# Mutating a nanobody against a clostridial thioredoxin

The target is thioredoxin from Clostridium sp.: MIKVVNSNEFKSEIEKDIVLVDFFAEWCGPCKILSSVLDELQGEFEDKVNIIKVNVDNSMDIAQQYNISNIPSLVILKKGKEVQRLIGFSPKQVIKENIDKHL

The starting binder is a nanobody (VHH): QVQLAETGGGLVQPGGARTLSCAASESISRFVLLGWYRQAPGKPRELVAEIWSNGRTNYGDSLKGRFTISRDNAANTVNLQMNNLAPEDTALYYCNAVELVNGIVNDYWGQGTQVTVSS

This is the structural model for those sequences.
């Protein structure tokens, strides 16, 4: 199960090498479809990619820090720095290809 | 273009019950996810209930088992049974439908129906 993090947990989790951050809200239907896609990807990436979720309604500070104006949004961090983002729903293969560029 | 129309809102007494209905202009069997959401003034929109195409349901944490979502394929509706209503349930209630076609996700919202719980 992919971890939903608060602000303190977020700081700890982004210290890992490759982090995929899923910005979502409980009311967002497309976010729920994306969550299923990320569950599949987590199994395929194993320990190579740290996948976490941020609820934008509960962690507005994180959402604001990354200028999240649309959900779902995926942000790829490498060594704590944003290297790419995908805005809106993305299919599994698109997400995988964009993460693979940074491995 | 899919249209969703909510009905069943209105004024209700505390402790009362009400059924909301959402009619779709397309067959509801095409949607992978159907749901009811609500928004009270000054608060974020929140999940009330959802039902997946495989029949799985989830409910918002604050509802304490008072609400039940169901779908009626023959009537082409998704329904929300609300029991033991309280003033904190006062909100604009929205229907949402999500489809996944060839890797493309589309979602559709109704305009909402107001439920007001009075004293």
């Amino acid at each position: 199960m992919i971890k939903v993090v608060n602000s303190n947990e977020f700081k700890s989790e982004i210290e890992k090498d490759i982090v995929l951050v899923d910005f979502f809200a409980e009311w967002c239907g497309p976010c729920k479809i994306l969550s299923s896609v990320l569950d599949e990807l987590q199994g395929e990436f194993e320990d190579k990619v740290n996948i976490i979720k941020v609820n934008v309604d509960n962690s507005m500070d994180i959402a604001q820090q990354y200028n999240i104006s649309n959900i779902p949004s995926l942000v790829i961090l490498k060594k704590g720095k944003e290297v790419q983002r995908l805005i809106g729903f993305s299919p599994k293969q698109v997400i995988k290809e964009n993460i693979d560029k940074h491995l | 273009q899919v249209q969703l129309a909510e009905t069943g809102g209105g004024l209700v007494q505390p402790g009362g019950a009400r059924t909301l209905s959402c009619a779709a202009s397309e067959s509801i069997s095409r949607f992978v996810l159907l749901g009811w959401y609500r928004q009270a003034p000054g608060k974020p929109r929140e999940l009330v209930a959802e039902i997946w195409s495989n029949g799985r349901t989830n409910y918002g944490d604050s509802l304490k088992g008072r609400f039940t979502i169901s779908r009626d394929n023959a009537a082409n509706t998704v329904n929300l049974q609300m029991n033991n209503l309280a003033p904190e349930d006062t909100a604009l209630y929205y229907c949402n439908a999500v489809e996944l076609v060839n890797g493309i996700v589309n979602d559709y919202w109704g305009q909402g129906t107001q439920v007001t719980v009075s004293s």

The site lies around the target's active-site motif, Trp27 to Cys31. It takes in Gly29, Pro30, Lys32, Ile33 and Val37 in helices, and Glu26, Trp27, Asp57, Phe89 and Pro91 in loops. Residues are numbered sequentially along each chain, not by an antibody scheme.

At the start, the nanobody's framework residues Tyr37 and Arg45 lie against the target's Trp27. Its Leu33, Tyr37, Glu50 and Trp52 gather around the target's Lys32, while Val98, Val105 and Asp107 of its CDR3 loop cover the target's Gly29, Pro30 and Phe89.

All structures and effects described here are computed predictions, judged at the interface, and none is measured. Every mutation is in the nanobody, and each candidate is compared with its parent, the best design so far.

## 1. What does D107E do in CDR3?

The mutation is predicted to be deleterious. Asp107 rests against the target's Pro30. Glutamate keeps that contact and the negative charge, and adds a hydrogen bond to the backbone of the target's Gly29. The contacts therefore do not explain the loss, though the extra methylene may fit less comfortably. The parent stays.

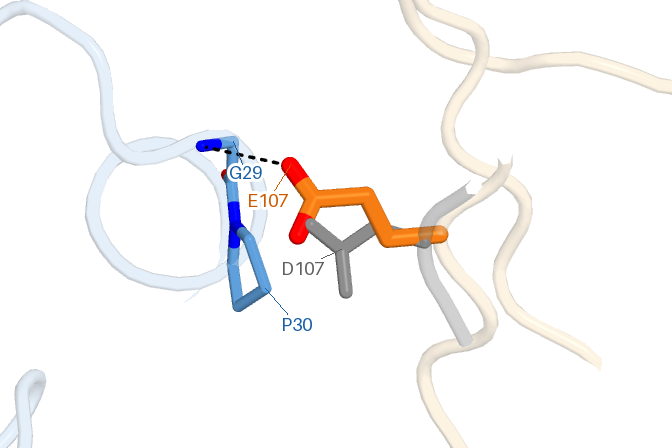
D107E beside the target's Gly29 and Pro30, with the old side chain gray, the new one orange and target residues blue. These views use one predicted model apiece and draw its polar contacts as dashes; the discussion ignores those that don't recur across predictions.

## 2. What follows from W52T in CDR2?

The calculation strongly disfavors it. Trp52 spreads its indole ring over the target's Lys32 and Ile33, but with threonine the nanobody cannot be placed reliably. A small polar side chain probably cannot replace that broad surface, and Trp52 is kept.

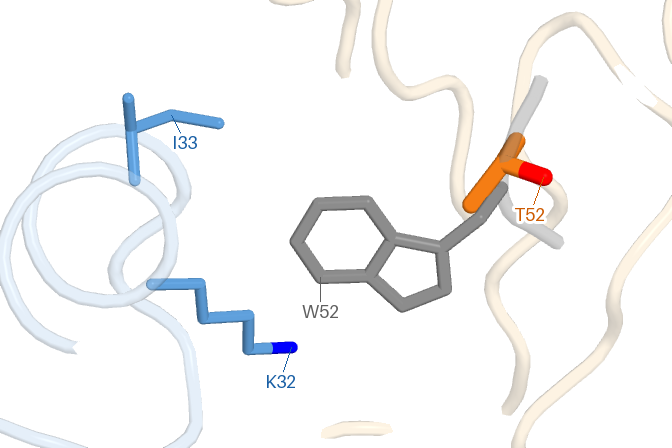
W52T with the target's Lys32 and Ile33.

## 3. How do N54D and G103N fare together?

The pair is predicted to be beneficial. Position 54, in CDR2, has no consistent contact with the target before or after. In CDR3, Gly103 only grazes the target's Phe89 and Pro91, whereas Asn103 settles against Pro91, and the nanobody's nearby Leu100 gains a contact with Phe89.

A closer fit of CDR3 is a plausible explanation, but neither mutation is tested alone, so neither can take the credit. Both are carried forward.

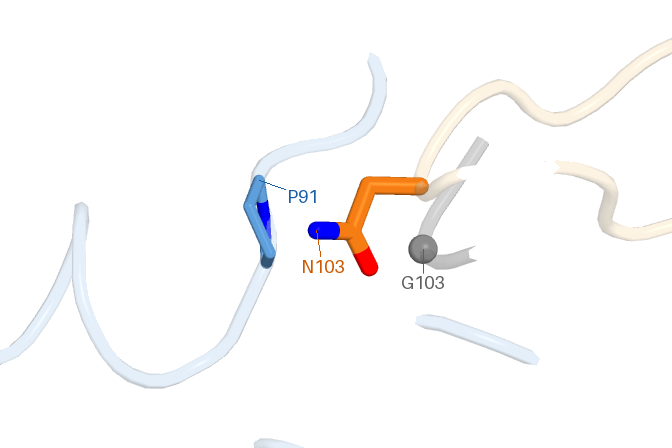
G103N with the target's Pro91.

## 4. What is the effect of L100R in CDR3?

This candidate is favored by the calculation and becomes the parent. Leucine and arginine both lie against the target's Phe89, so no new partner accounts for the gain. Arginine's longer chain and flat guanidinium group may cover the aromatic ring better than leucine's short fork does.

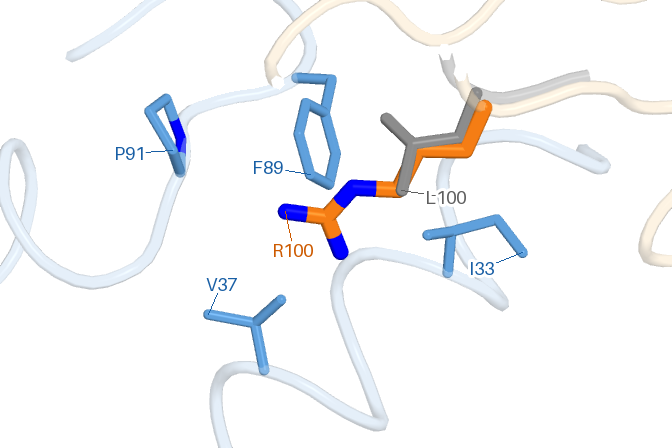
L100R with the target's Ile33, Val37, Phe89 and Pro91.

## 5. What happens with V32Y and D107F?

The combination is predicted to be strongly deleterious. In the parent, Val32 of CDR1 contacts the target's Ile33, and Asp107 contacts its Pro30. With aromatic rings at both positions, no dependable binding arrangement emerges. Either ring might crowd the interface, and this candidate cannot tell them apart. Both mutations are dropped.

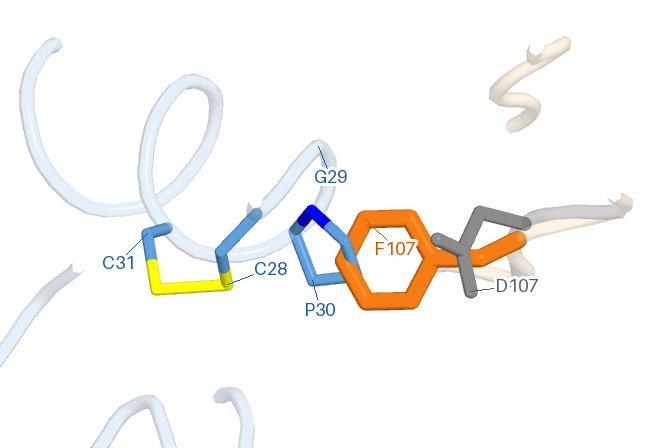
D107F overlaid on the parent's pose, with the target's Cys28, Gly29, Pro30 and Cys31.

## 6. What does N96G do at the base of CDR3?

It is predicted to be beneficial and is carried forward. Neither asparagine nor glycine here has a lasting contact with the target, and the nanobody's Tyr37 even loses its hydrogen bond to the target's Lys32. The contacts leave the gain unexplained. Removing the side chain may give the loop room or freedom to settle.

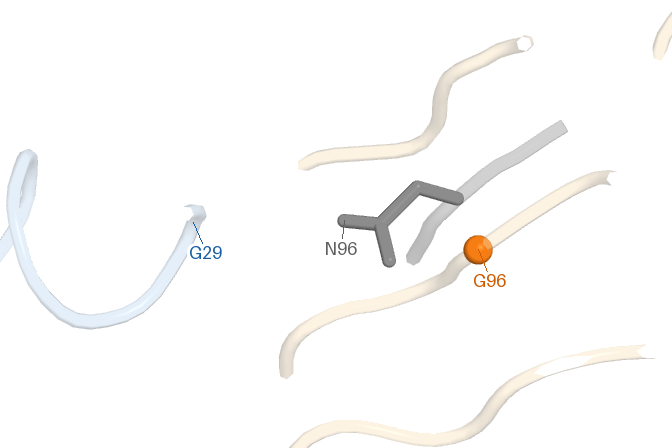
N96G with the target's Gly29.

## 7. How do L33Y and D107N fare together?

They are strongly disfavored, and the parent stays. Leu33 of CDR1 now only brushes the target's Gly29 and Lys32, while Asp107 still meets its Pro30. The candidate has no well-defined position on the target. Added bulk at 33, lost charge at 107, or both could be responsible.

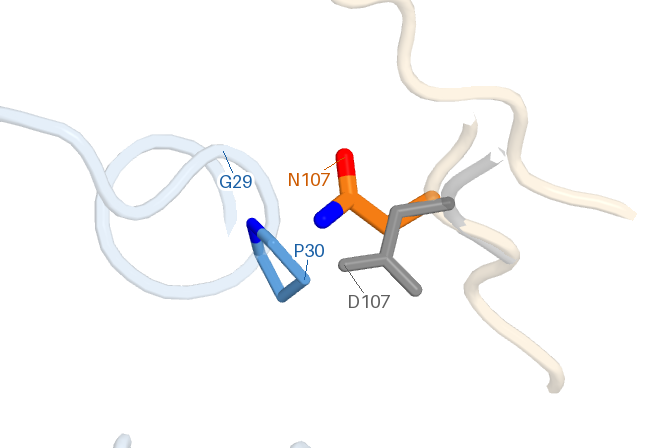
D107N with the target's Gly29 and Pro30.

## 8. What follows from R100F?

The mutation is predicted to be neutral, so Arg100 remains. Phenylalanine keeps the contact with the target's Phe89 and also reaches its Ile33, to no net advantage. Since an uncharged ring does about as well as arginine, which outperforms leucine, a large side chain with a flat face probably matters more here than positive charge.

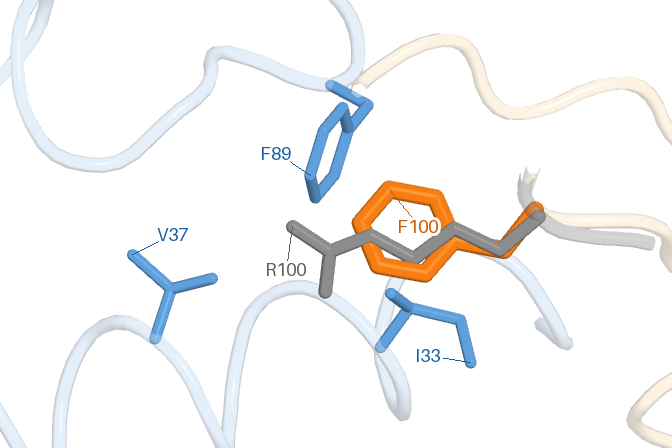
R100F with the target's Ile33, Val37 and Phe89.

## 9. What is the effect of D107S?

The calculation disfavors it, and Asp107 is kept. Serine touches the target's Pro30 just as aspartate does, so the contacts give no reason for the drop. With a smaller neutral residue and a longer acidic one both falling short, aspartate's particular combination of length and charge may be what counts.

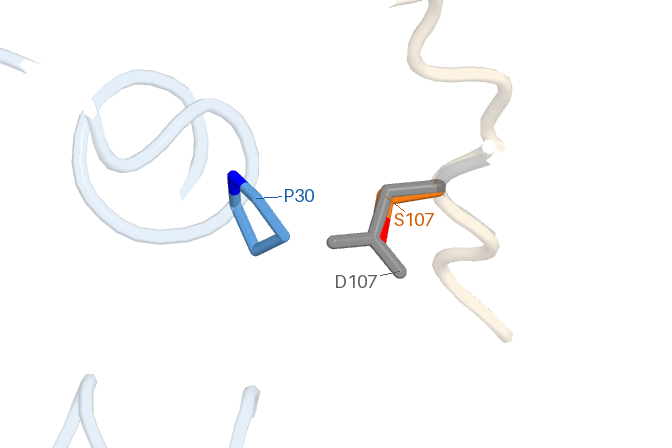
D107S with the target's Pro30.

## 10. What does L33I do in CDR1?

It is predicted to be neutral. Where leucine skims the target's Gly29 and Lys32, isoleucine sits firmly against the target's Gly29 and Ile33. The nanobody's Val32 gains a contact with that same target isoleucine. The added contacts bring no clear benefit, suggesting that either aliphatic isomer fills the space adequately. Leu33 stays.

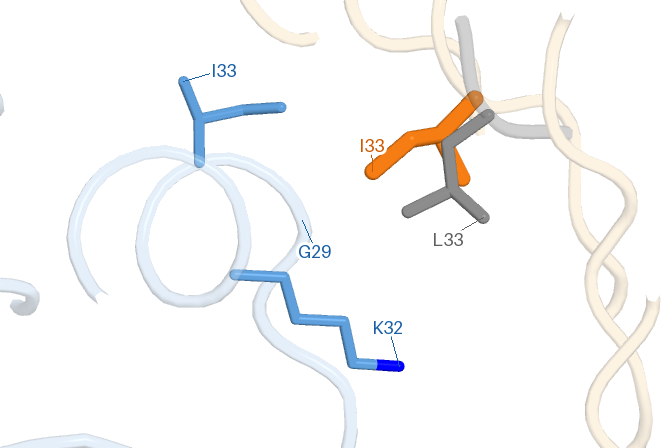
L33I with the target's Gly29, Lys32 and Ile33.

## 11. What happens with L33E?

This mutation is predicted to be strongly deleterious and is not kept. Glutamate replaces leucine's light contacts with a salt bridge to the target's Lys32. That lysine already pairs with the nanobody's Glu50, however. A second carboxylate may repel the first, and shedding its water in a spot that suits aliphatic residues may cost more than the salt bridge returns.

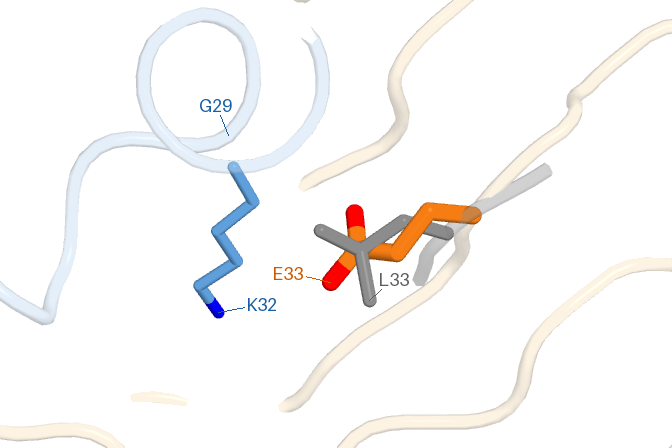
L33E with the target's Gly29 and Lys32.

## 12. What follows from V98G in CDR3?

The candidate is strongly disfavored. Val98 sits against the target's Gly29, and without it the prediction finds no reliable placement. A target glycine has no side chain to offer, so the binder presumably has to supply the volume. Glycine at 98 would leave a gap and might also loosen the loop. Val98 remains.

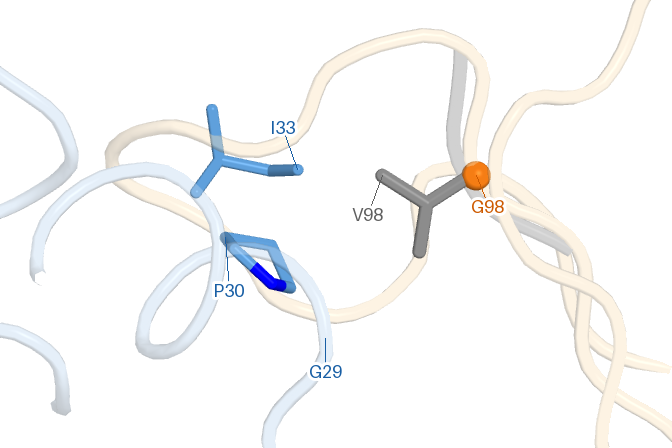
V98G overlaid on the parent's pose, with the target's Gly29, Pro30 and Ile33.

## 13. How does W52Y fare?

It is predicted to be neutral, and the parent is retained. Tryptophan covers the target's Lys32 and Ile33, while tyrosine only grazes Lys32. The nanobody's CDR1 appears to compensate, as its Val32 gains contact with the target's Ile33 and its Leu33 with Lys32. Set beside the threonine result, this suggests that position 52 needs a large aromatic side chain, though not necessarily an indole.

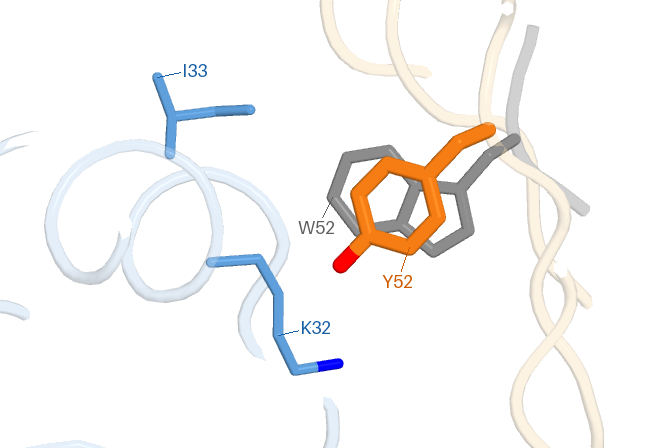
W52Y with the target's Lys32 and Ile33.

## 14. What do E50K and D107G do together?

The pair is predicted to be strongly deleterious and is discarded. In the parent, Glu50 of CDR2 lies along the target's Lys32 and forms a salt bridge with it, and Asp107 meets the target's Pro30. The candidate's placement is uncertain. Lysine facing lysine would be expected to repel, but glycine also removes the side chain at 107, so the blame cannot be divided.

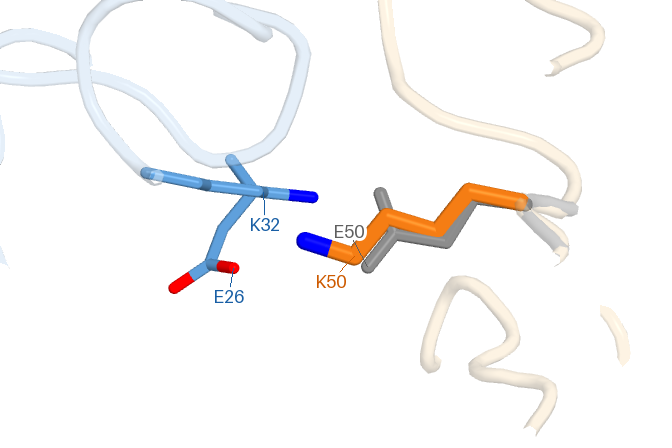
E50K overlaid on the parent's pose, with the target's Glu26 and Lys32.

## 15. What is the effect of D107Y?

The calculation strongly disfavors it, so Asp107 stays. Aspartate's contact with the target's Pro30 gives way to a complex that cannot be modelled with confidence. Aromatic rings often stack well on proline, but here there may be too little room. This single mutation also makes it plausible that Phe107 contributed to the loss in candidate 5.

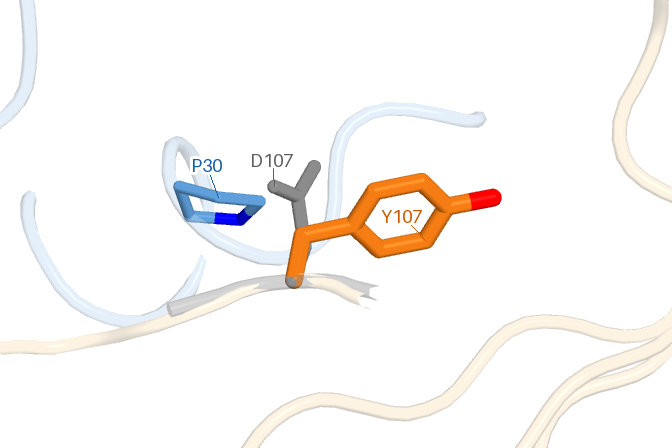
D107Y overlaid on the parent's pose, with the target's Pro30.

## 16. What happens with E50I?

The mutation is predicted to be deleterious and is dropped. The salt bridge to the target's Lys32 disappears, and the nanobody adopts a different pose in which Ile50 meets the target's Phe89. That hydrophobic contact belongs to another arrangement altogether. The shift suggests that pairing Glu50 with Lys32 helps set the nanobody's orientation.

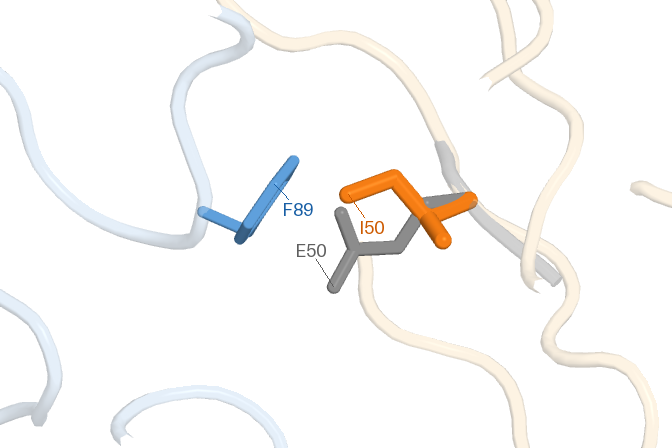
E50I with the target's Phe89, the parent overlaid on the candidate's pose.

## 17. How do L33S and N103W fare together?

They are strongly disfavored, and neither is kept. The parent's Leu33 lightly touches the target's Gly29 and Lys32, and its Asn103 rests on the target's Pro91. The candidate yields no trustworthy pose. Serine takes away nonpolar volume at one position while tryptophan adds considerable bulk at the other, and their effects cannot be separated.

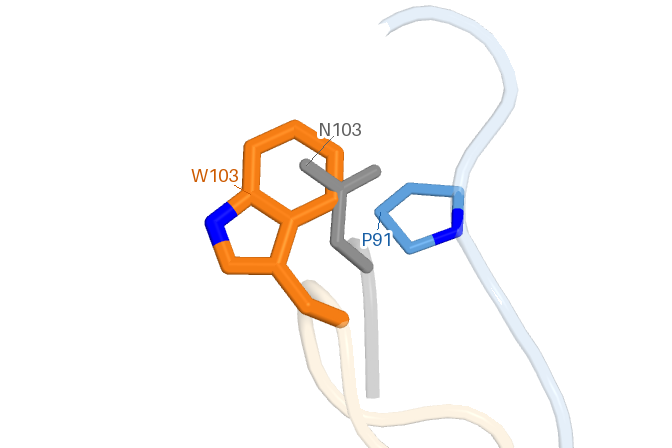
N103W with the target's Pro91.

## 18. What does D107Q do?

It is predicted to be deleterious, leaving the parent in place. Glutamine preserves the contact with the target's Pro30, but it is longer than aspartate and uncharged. As with glutamate and serine, the contacts do not explain the result. Merely touching the proline is evidently not enough, and a short carboxylate may suit the local geometry best.

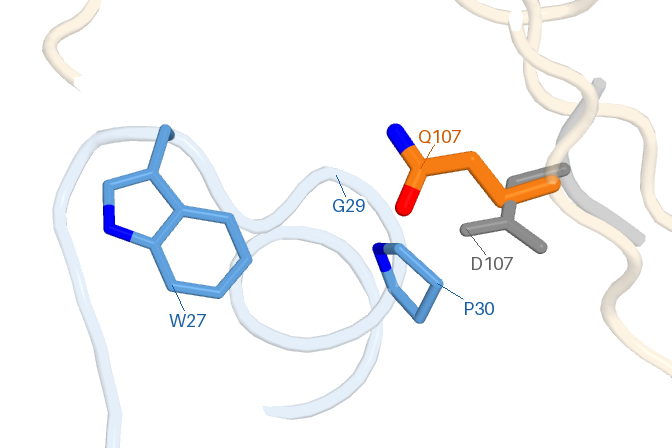
D107Q with the target's Trp27, Gly29 and Pro30.

## 19. What follows from L33H?

The calculation disfavors this candidate, and Leu33 is retained. Leucine lies near the target's Gly29 and Lys32, but histidine ends up against the target's Phe89 in a different pose. A polar ring probably fits poorly in the original spot, consistent with isoleucine being tolerated there and glutamate not.

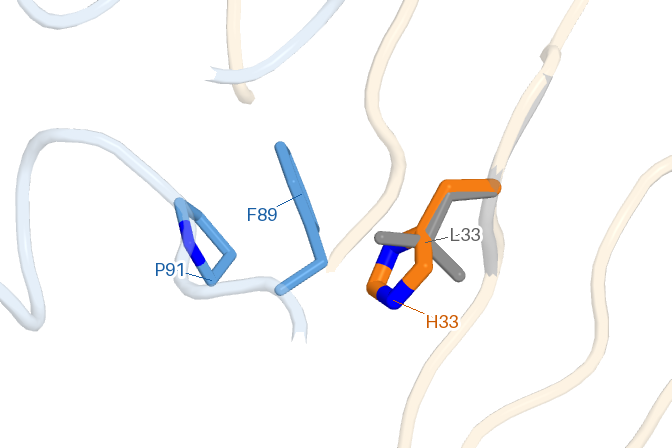
L33H with the target's Phe89 and Pro91, the parent overlaid on the candidate's pose.

## The resulting design

The best design overall is candidate 6, which carries N54D, N96G, L100R and G103N. The calculation favors it strongly over the starting nanobody and models its interface with confidence.

Its sequence is: QVQLAETGGGLVQPGGARTLSCAASESISRFVLLGWYRQAPGKPRELVAEIWSDGRTNYGDSLKGRFTISRDNAANTVNLQMNNLAPEDTALYYCGAVERVNNIVNDYWGQGTQVTVSS

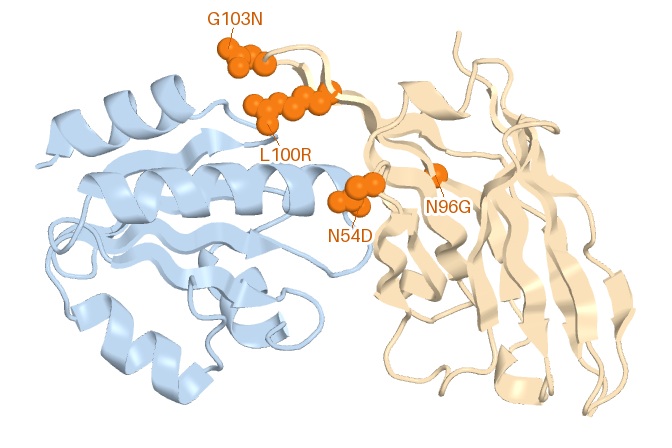
The whole final complex, with the target pale blue, the nanobody pale orange and the side chains that differ from the start as orange spheres.

## What this target wants from a binder

Around the target's Lys32 and Ile33, the predictions favor an acidic partner for the lysine, Glu50, and a large aromatic residue, Trp52 or tyrosine. Binder position 33 does best with leucine or isoleucine. Over the target's Gly29 and Pro30, they favor the compact nonpolar volume of Val98 and the short acid Asp107, which outperforms every single replacement tried.

At the target's Phe89, arginine or phenylalanine is preferred to leucine at binder position 100. Asn103 meets the target's Pro91, although its benefit is seen only together with Asp54. Glycine is favored at 96, without any steady target contact. The final model also sets the binder's Tyr37 and Arg45 against the target's Trp27, Leu47 against Glu26, and Val105 against Pro30, Ile33 and Phe89, but mutations at these binder positions are untested.

The predictions argue against shrinking 52 or 98 to a small residue, removing the acid at 50, placing an acid or polar ring at 33, and replacing Asp107, especially with an aromatic. They also give no reason to pursue a new hydrogen bond or salt bridge for its own sake, since the side chain that makes it still has to suit its surroundings.